The target was a DUF427 domain-containing protein from Phyllobacteriaceae.

Target sequence: MDSGITIQPYSHPVTVRFHDVVIASTERALELLEPGHNPVLYIPFEDIYFVHLEKTDTSTKCPWKGTASYWRVRGQGESAKDAMWAYEDPLPDMGAIRAHGAFDPQKVTFE

Starting nanobody sequence: EVQLVESGGGLVQPGGSLRLSCAASGFLFRLFFMSWVRQAPGKGLEWIGRIETGGTTDYNPSLKSLVTISRDNSKNTLYLQMNSLRAEDTATYYCARIYSVPGNPLRGLDIWGQGTTVTVSS

Backbone model:
């Protein structure tokens, strides 16, 4: 069964912030399009400042993408659990999002 | 800082038309499906429809012939065109952002505007 997922370059610079702390800054984000869902930006790990992130024990499974791991974000004395997720070992058709992280728009600010 | 602000409401005669606008700020509007919802005085919320980021729409079947949802991603603005208005279309009209994340079985409306009131009356 085809998922209908399309992955394409996102042609704009993106900055992700938690309060006043920059968590990620990239010109190479990918845009994942899944039928019936908002597009999701996937940011290369090399453009993410992991010093502000701490992996949590939260895990979820998607039949098309694989198993997602989650990270807490910290900054300015605040934190938000599971603010970033990533498919560290994505299913074969989703290899493009390997080593990319996505952020929850309710927990961070995209600019 | 995330805001949705509706405008364009007012008094209109039966049979008239009206276009509502929803100005979005504080988030990357082009990445979100959006929705319109209305609430008649003393009634519950009634879903009008949604629009995907690429322009594909899905409408409440009972309202489909009366409404058109559109968006302009370059202006961060959502629109609701209403035609052939009737007294029963009197309501407060809200725009809302559709939210989802992996592992969340509910796709809900997480950011709402304050609403704009439409009154259809002679």
């Amino acid at each position: 069964m085809d998922s209908g997922i399309t992955i394409q370059p996102y042609s704009h610079p993106v900055t992700v912030r938690f309060h006043d702390v920059v968590i990620a800054s990239t010109e190479r984000a990918l845009e994942l399009l899944e039928p019936g869902h908002n597009p999701v930006l996937y940011i290369p790990f090399e453009d993410i400042y992991f010093v502000h992130l701490e992996k949590t024990d939260t895990s979820t499974k998607c039949p098309w993408k694989g198993t997602a791991s989650y990270w807490r974000v910290r900054g300015q004395g605040e934190s938000a659990k599971d603010a970033m997720w990533a498919y560290e070992d994505p299913l074969p058709d989703m290899g493009a999002i390997r080593a990319h992280g996505a952020f929850d728009p309710q927990k961070v600010t995209f600019e | 800082e995330v805001q949705l602000v509706e405008s364009g409401g007012g008094l209109v005669q039966p049979g008239g038309s009206l276009r509502l606008s929803c100005a979005a700020s504080g988030f990357l509007f082009r990445l979100f499906f959006m929705s319109w919802v209305r609430q008649a005085p003393g009634k519950g919320l009634e879903w009008i429809g949604r629009i995907e980021t690429g322009g594909t729409t899905d409408y409440n079947p009972s309202l489909k012939s009366l409404v058109t949802i559109s968006r302009d991603n370059s202006k961060n603005t959502l629109y609701l065109q209403m035609n052939s208005l009737r007294a029963e279309d009197t309501a407060t009209y809200y725009c809302a952002r559709i939210y989802s994340v992996p592992g969340n079985p509910l796709r809900g409306l997480d950011i709402w505007g304050q609403g704009t009131t439409v009154t259809v009356s002679s």

All structures and binding outcomes described here were computed rather than measured.

## Variant 1: F27M, G103P, R107A

Binder F27 (CDR1) had no stable contact; in CDR3, G103 grazed target T60 and R107 hydrogen-bonded to the target G36 backbone. Variant F27M/G103P/R107A was annotated as affinity-enhancing in the prediction and became the incumbent. M27 grazed target F110, while P103 and A107 made no lasting contact. Binder L28 gained packing against target E111, and Y99 lost packing against target D104. Proline may have stiffened CDR3, but no edit was tested alone.

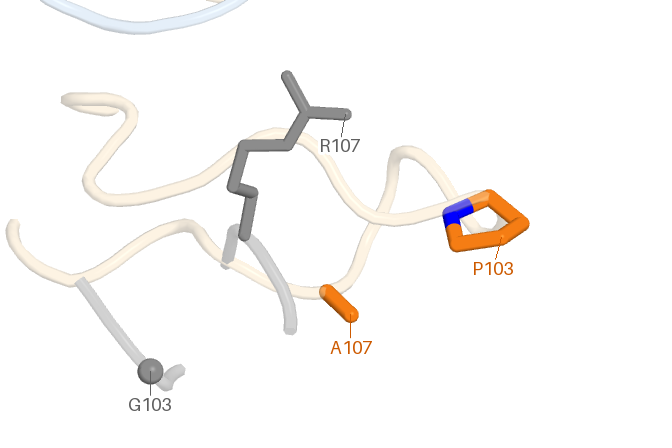
R107A and G103P, with the old binder superposed on the new pose (old side chains gray, new orange; target residues, blue in close-ups, are too distant to appear here). Throughout, dashed lines are the polar contacts of just the one model drawn; some don't hold up in repeat predictions, and the text doesn't count them.

## Variant 2: I98E, A107R

In CDR3, the I98 backbone hydrogen-bonded to target N38, and A107 had no stable partner. The modelled interface after I98E/A107R was plausibly far less stable, and the incumbent stood. The binder could not be placed reliably, leaving the cause unresolved.

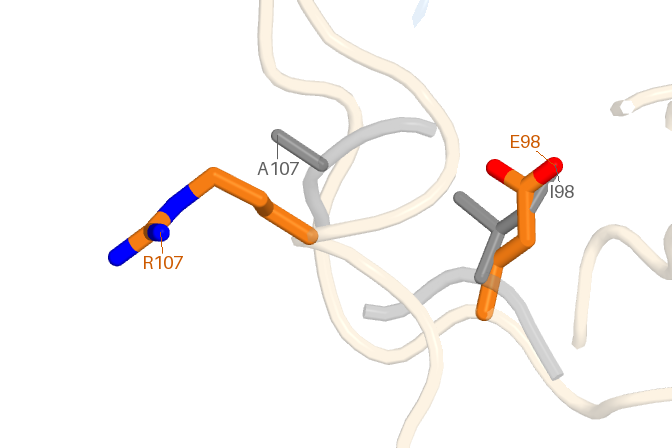
I98E and A107R, with no target residue near enough to draw.

## Variant 3: Y99T, V101N

CDR3 residue Y99 lay against target Q106, and V101 brushed target G36. The predicted binding verdict for Y99T/V101N was much worsened. No credible complex emerged, possibly because small polar side chains could not replace the aromatic and aliphatic surfaces.

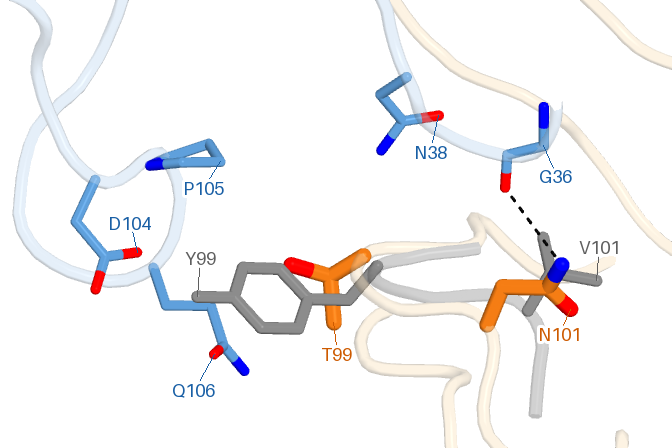
Y99T and V101N, with target G36, N38 and D104–Q106.

## Variant 4: L28F

L28 in CDR1 rested against target strand residues F110 and E111. Grafting L28F onto the incumbent greatly loosened its predicted grip. The binding orientation became uncertain. Phenylalanine preserved hydrophobicity, so its larger, flat ring may have been the obstacle.

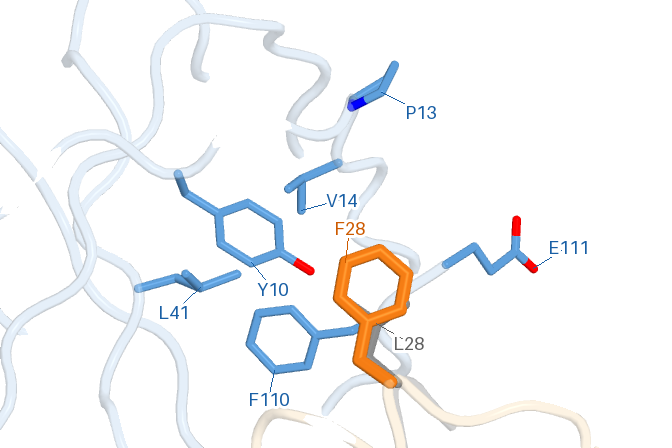
L28F, with target Y10, L41, F110 and E111.

## Variant 5: L28D, V101Y

Binder L28 contacted target F110 and E111, while V101 skimmed target G36. The model suggested that L28D/V101Y severely hindered recognition of the target. No dependable placement resulted. A carboxylate beside target F110 and acidic E111 could be unfavorable, as could added bulk in CDR3.

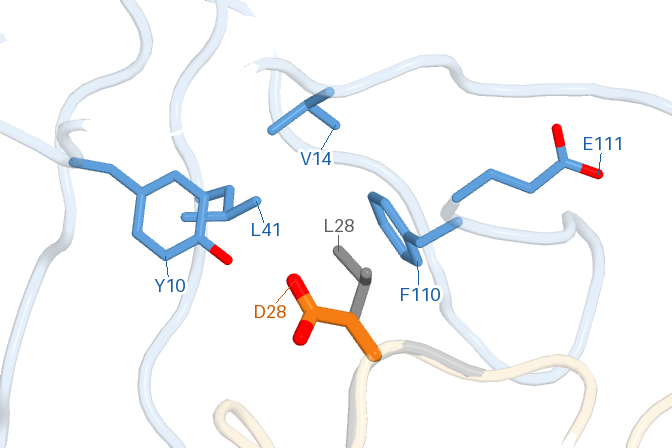
L28D superposed on the earlier design's pose, with target Y10, L41, F110 and E111.

## Variant 6: L28N

L28N put a similarly sized amide in place of the leucine lying against target F110 and E111. Its predicted effect on binding was negative, and leucine was retained. N28 still met target F110 and hydrogen-bonded to target Y10, but lost target E111. The new bond apparently did not repay the loss of nonpolar packing.

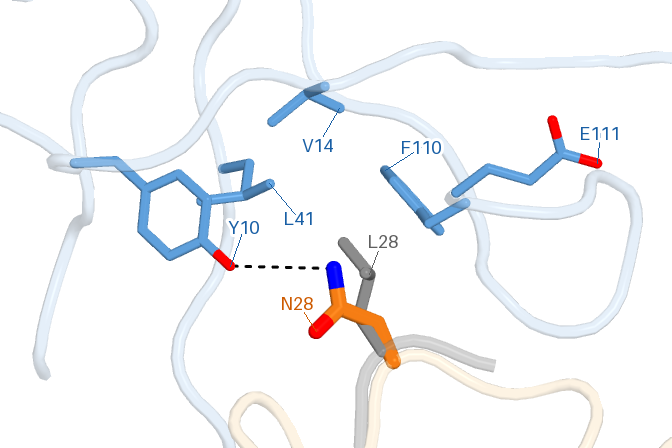
L28N, with target Y10, L41, F110 and E111.

## Variant 7: F33Q, Y99Q

F33 (CDR1) lay along target loop residues G36–N38, with a backbone hydrogen bond to N38; binder Y99 contacted target Q106. Variant F33Q/Y99Q was computationally annotated as strongly affinity-lowering. The complex was poorly defined, perhaps because flexible glutamines lacked the broad faces of the rings they replaced.

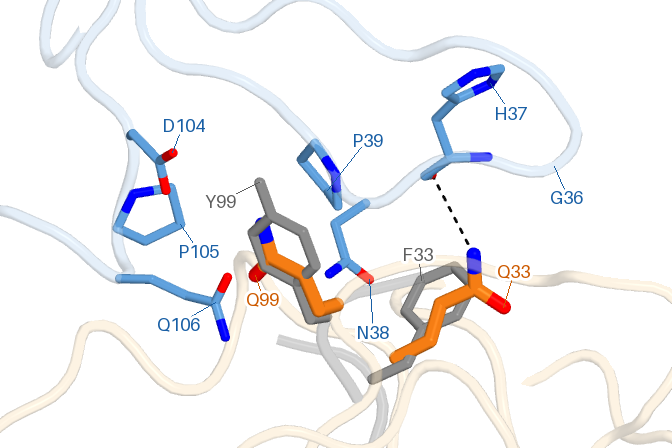
F33Q and Y99Q, with target G36–P39 and D104–Q106.

## Variant 8: F32I, E52Q

F32 (CDR1) sat against target P105, whereas E52 (CDR2) had no persistent contact. After F32I/E52Q, the predicted interface was plausibly much less stable. No reliable arrangement was found. Loss of aromatic packing on proline was a possible cause, although the edits were not separated.

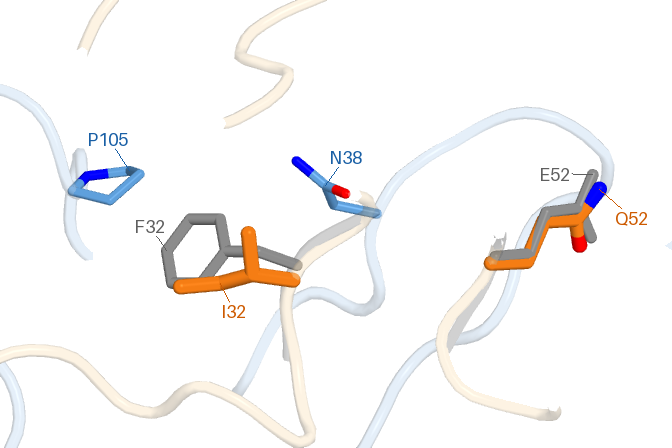
F32I and E52Q superposed on the earlier design's pose, with target N38 and P105.

## Variant 9: F32R

F32R exchanged the ring contacting target P105 for a flexible cation. The computed verdict was sharply worsened binding. The binder again lacked a well-defined position, suggesting that the nonpolar proline ring favored an aromatic partner.

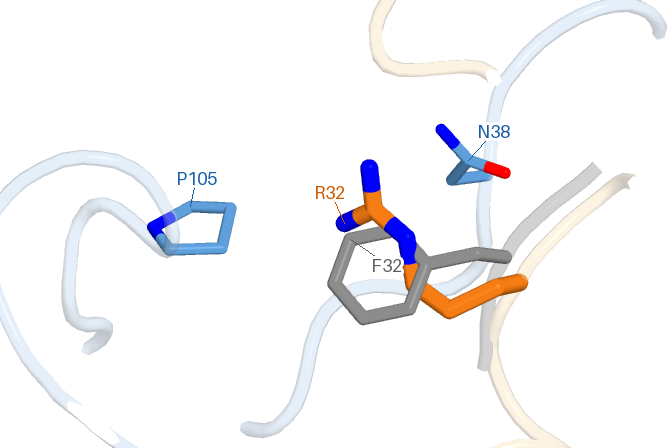
F32R, with target N38 and P105.

## Variant 10: Y99F

Y99F removed the hydroxyl from the CDR3 tyrosine resting on target Q106. Grafting it onto the incumbent left the predicted grip about unchanged, and tyrosine was kept. F99 maintained that packing, suggesting that the ring mattered more than the hydroxyl in this background.

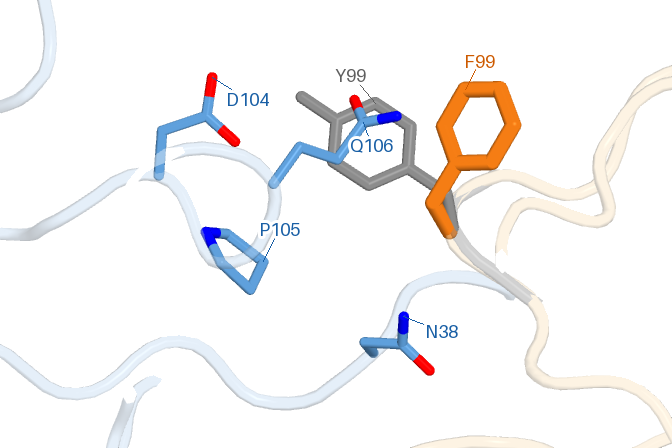
Y99F, with target N38 and D104–Q106.

## Variant 11: E52Q, I98E

Binder E52 lacked a stable partner, and the I98 backbone hydrogen-bonded to target N38. The model suggested that E52Q/I98E enhanced recognition, and both edits were carried forward.

Q52 made no lasting contact and E98 only grazed target N38. However, binder S100 gained a hydrogen bond to target H37 and a backbone-to-backbone bond with target N38, while binder F33 lost its backbone bond to that residue. Y99 regained packing on target D104. The benefit may therefore have come indirectly, through a reseated CDR3. Both edits had appeared in unfavorable variants, suggesting that their accompanying edits mattered.

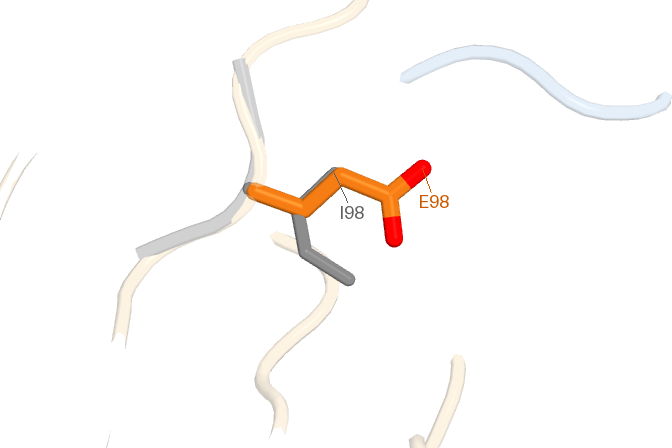
I98E, with no target residue near enough to draw.

## Variant 12: R30Y, R97Y, S100N

R30 (CDR1) lay against target Y10 and H12. In CDR3, R97 brushed target P105 and Q106, and S100 hydrogen-bonded to target H37 and N38. The predicted effect of R30Y/R97Y/S100N on binding was strongly negative.

Y30 kept target Y10 but traded H12 for P39 and a hydrogen-bonded contact with E31. Y97 grazed target Q106, and N100 bonded to target H37 and N38 through its backbone. Binder L31 and F33 gained contacts, but Y99 lost a hydrogen bond to target D104 and V101 lost packing on target P105. These losses may have outweighed the gains, although no single edit could be blamed.

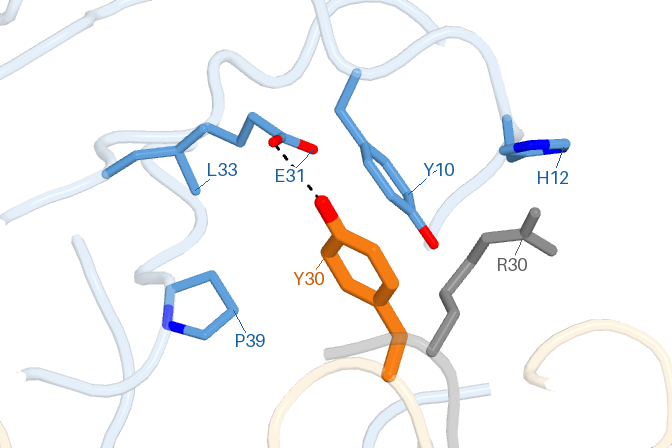
R30Y, with target Y10, H12, E31, L33 and P39.

## Variant 13: A107R

A107R restored the original CDR3 arginine where alanine had no stable contact. The variant was annotated as affinity-enhancing in the prediction and became the incumbent. R107 again hydrogen-bonded to the target G36 backbone, which probably explained the gain: arginine offers reach and donor groups that alanine lacks. Variant 1 may thus have improved despite losing it.

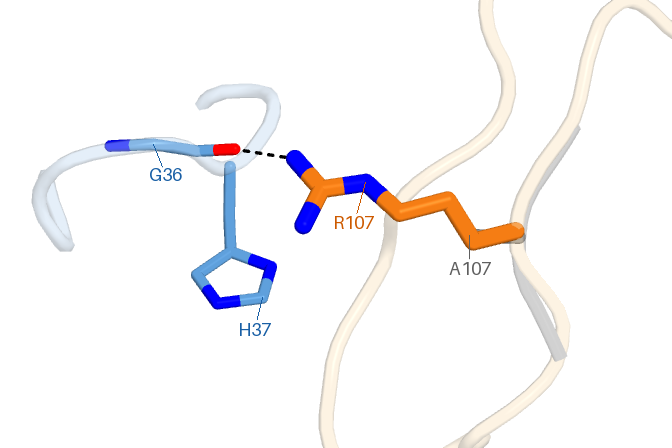
A107R, with target G36 and H37.

## Variant 14: S100Y

Binder S100 hydrogen-bonded to target H37 and, through its backbone, to target N38. The modelled interface after S100Y was plausibly far less stable. Y100 lost these bonds and merely brushed target N38, on which binder F33 now packed instead of V101. Tyrosine was probably too bulky to let the backbones approach closely.

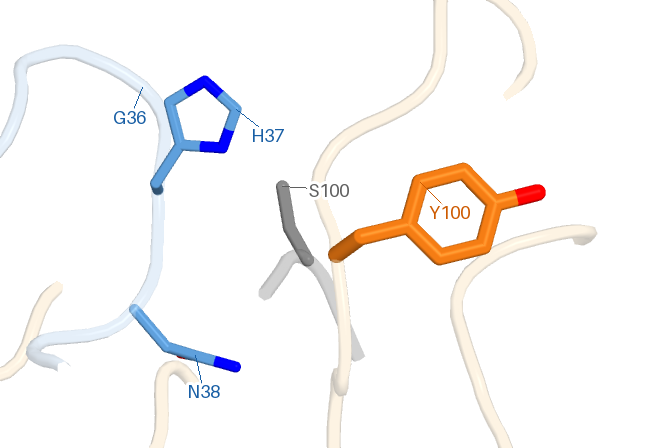
S100Y, with target G36, H37 and N38.

## Variant 15: F33N, Y99H

Binder F33 contacted target G36 and H37; Y99 lay across target D104–Q106 and hydrogen-bonded to D104. For F33N/Y99H, the predicted binding verdict was greatly worsened. No trustworthy complex was obtained. Smaller, more polar residues may have covered one or both target loops inadequately.

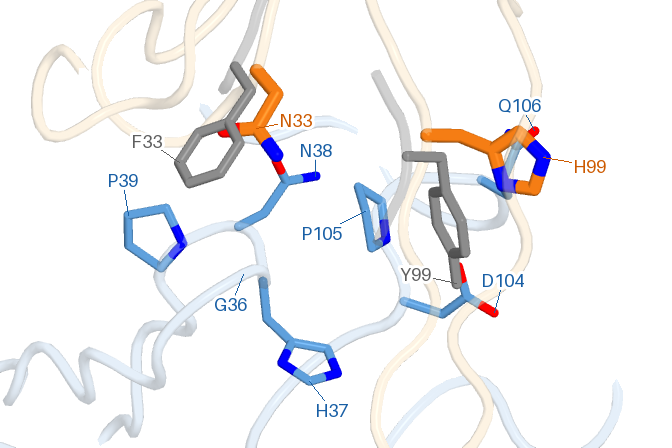
Y99H and F33N, with target G36–P39 and D104–Q106.

## Variant 16: Y99S

Y99S kept a hydroxyl but removed the ring spanning target D104–Q106. Grafting it onto the incumbent severely loosened the predicted grip. The binder's placement became unreliable. Together with the tolerated Y99F, this isolated edit pointed to ring packing as the position's main contribution.

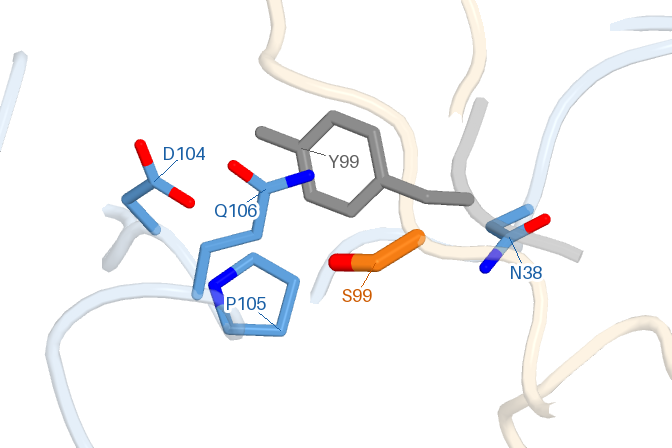
Y99S, with target N38 and D104–Q106.

## Variant 17: R30S, F33W, V101L

Binder R30 lay against target Y10 and H12, hydrogen-bonding to the latter. F33 contacted target G36 and H37, and V101 sat among target N38, W85 and P105. The model suggested that R30S/F33W/V101L strongly hindered recognition, and the incumbent stood.

S30 only grazed target Y10, W33 exchanged target H37 for N38, and L101 retained only target P105. Binder E98 gained a backbone bond to target N38. Serine was probably too short, and the larger hydrophobic residues may have fitted poorly, but their effects could not be separated.

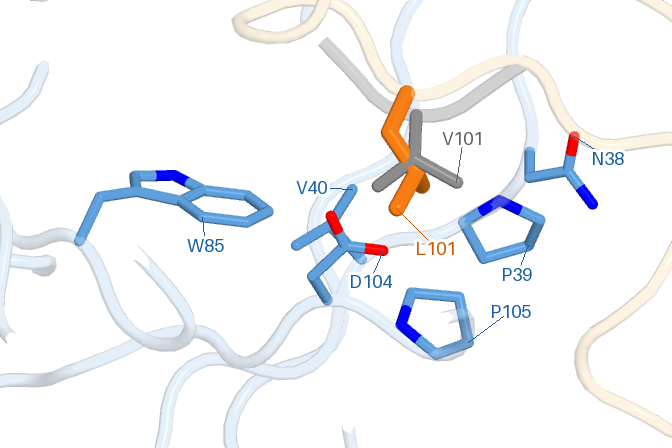
V101L, with target N38, W85, D104 and P105.

## Final design and target preferences

The best design, variant 13, carried F27M, E52Q, I98E and G103P and was predicted to bind far better than the start. Its interface was modelled with moderate confidence.

Final sequence: EVQLVESGGGLVQPGGSLRLSCAASGMLFRLFFMSWVRQAPGKGLEWIGRIQTGGTTDYNPSLKSLVTISRDNSKNTLYLQMNSLRAEDTATYYCAREYSVPPNPLRGLDIWGQGTTVTVSS

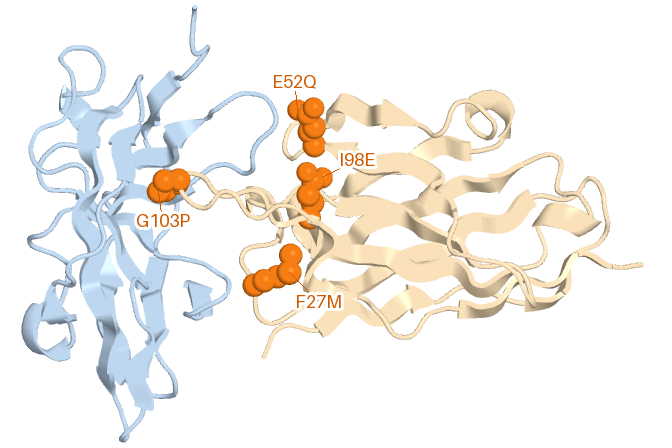
The final complex, with the target pale blue, the binder pale orange and side chains differing from the start as orange spheres.

In CDR1, the predictions favored leucine at 28 against target F110 and E111, and an aromatic ring at 32 against target P105. They also supported the long R30 at target Y10 and H12, and F33 at target G36 and H37, although these two were edited only in combination with other positions.

In CDR3, they favored tyrosine or phenylalanine at 99 beside target D104–Q106, a small hydrogen-bonding serine at 100 beside target H37 and N38, and arginine at 107 reaching target G36. Support for compact V101, for P103 (finally against target Y70 and W85) and for Q52 with E98 came only from combined edits.

The predictions disfavored ring removal at binder positions 32 and 99, bulky aromatics at 28 and 100, and polar replacements at 28. Overall, they favored closely fitted nonpolar packing supported by hydrogen bonds to the target's G36–N38 loop.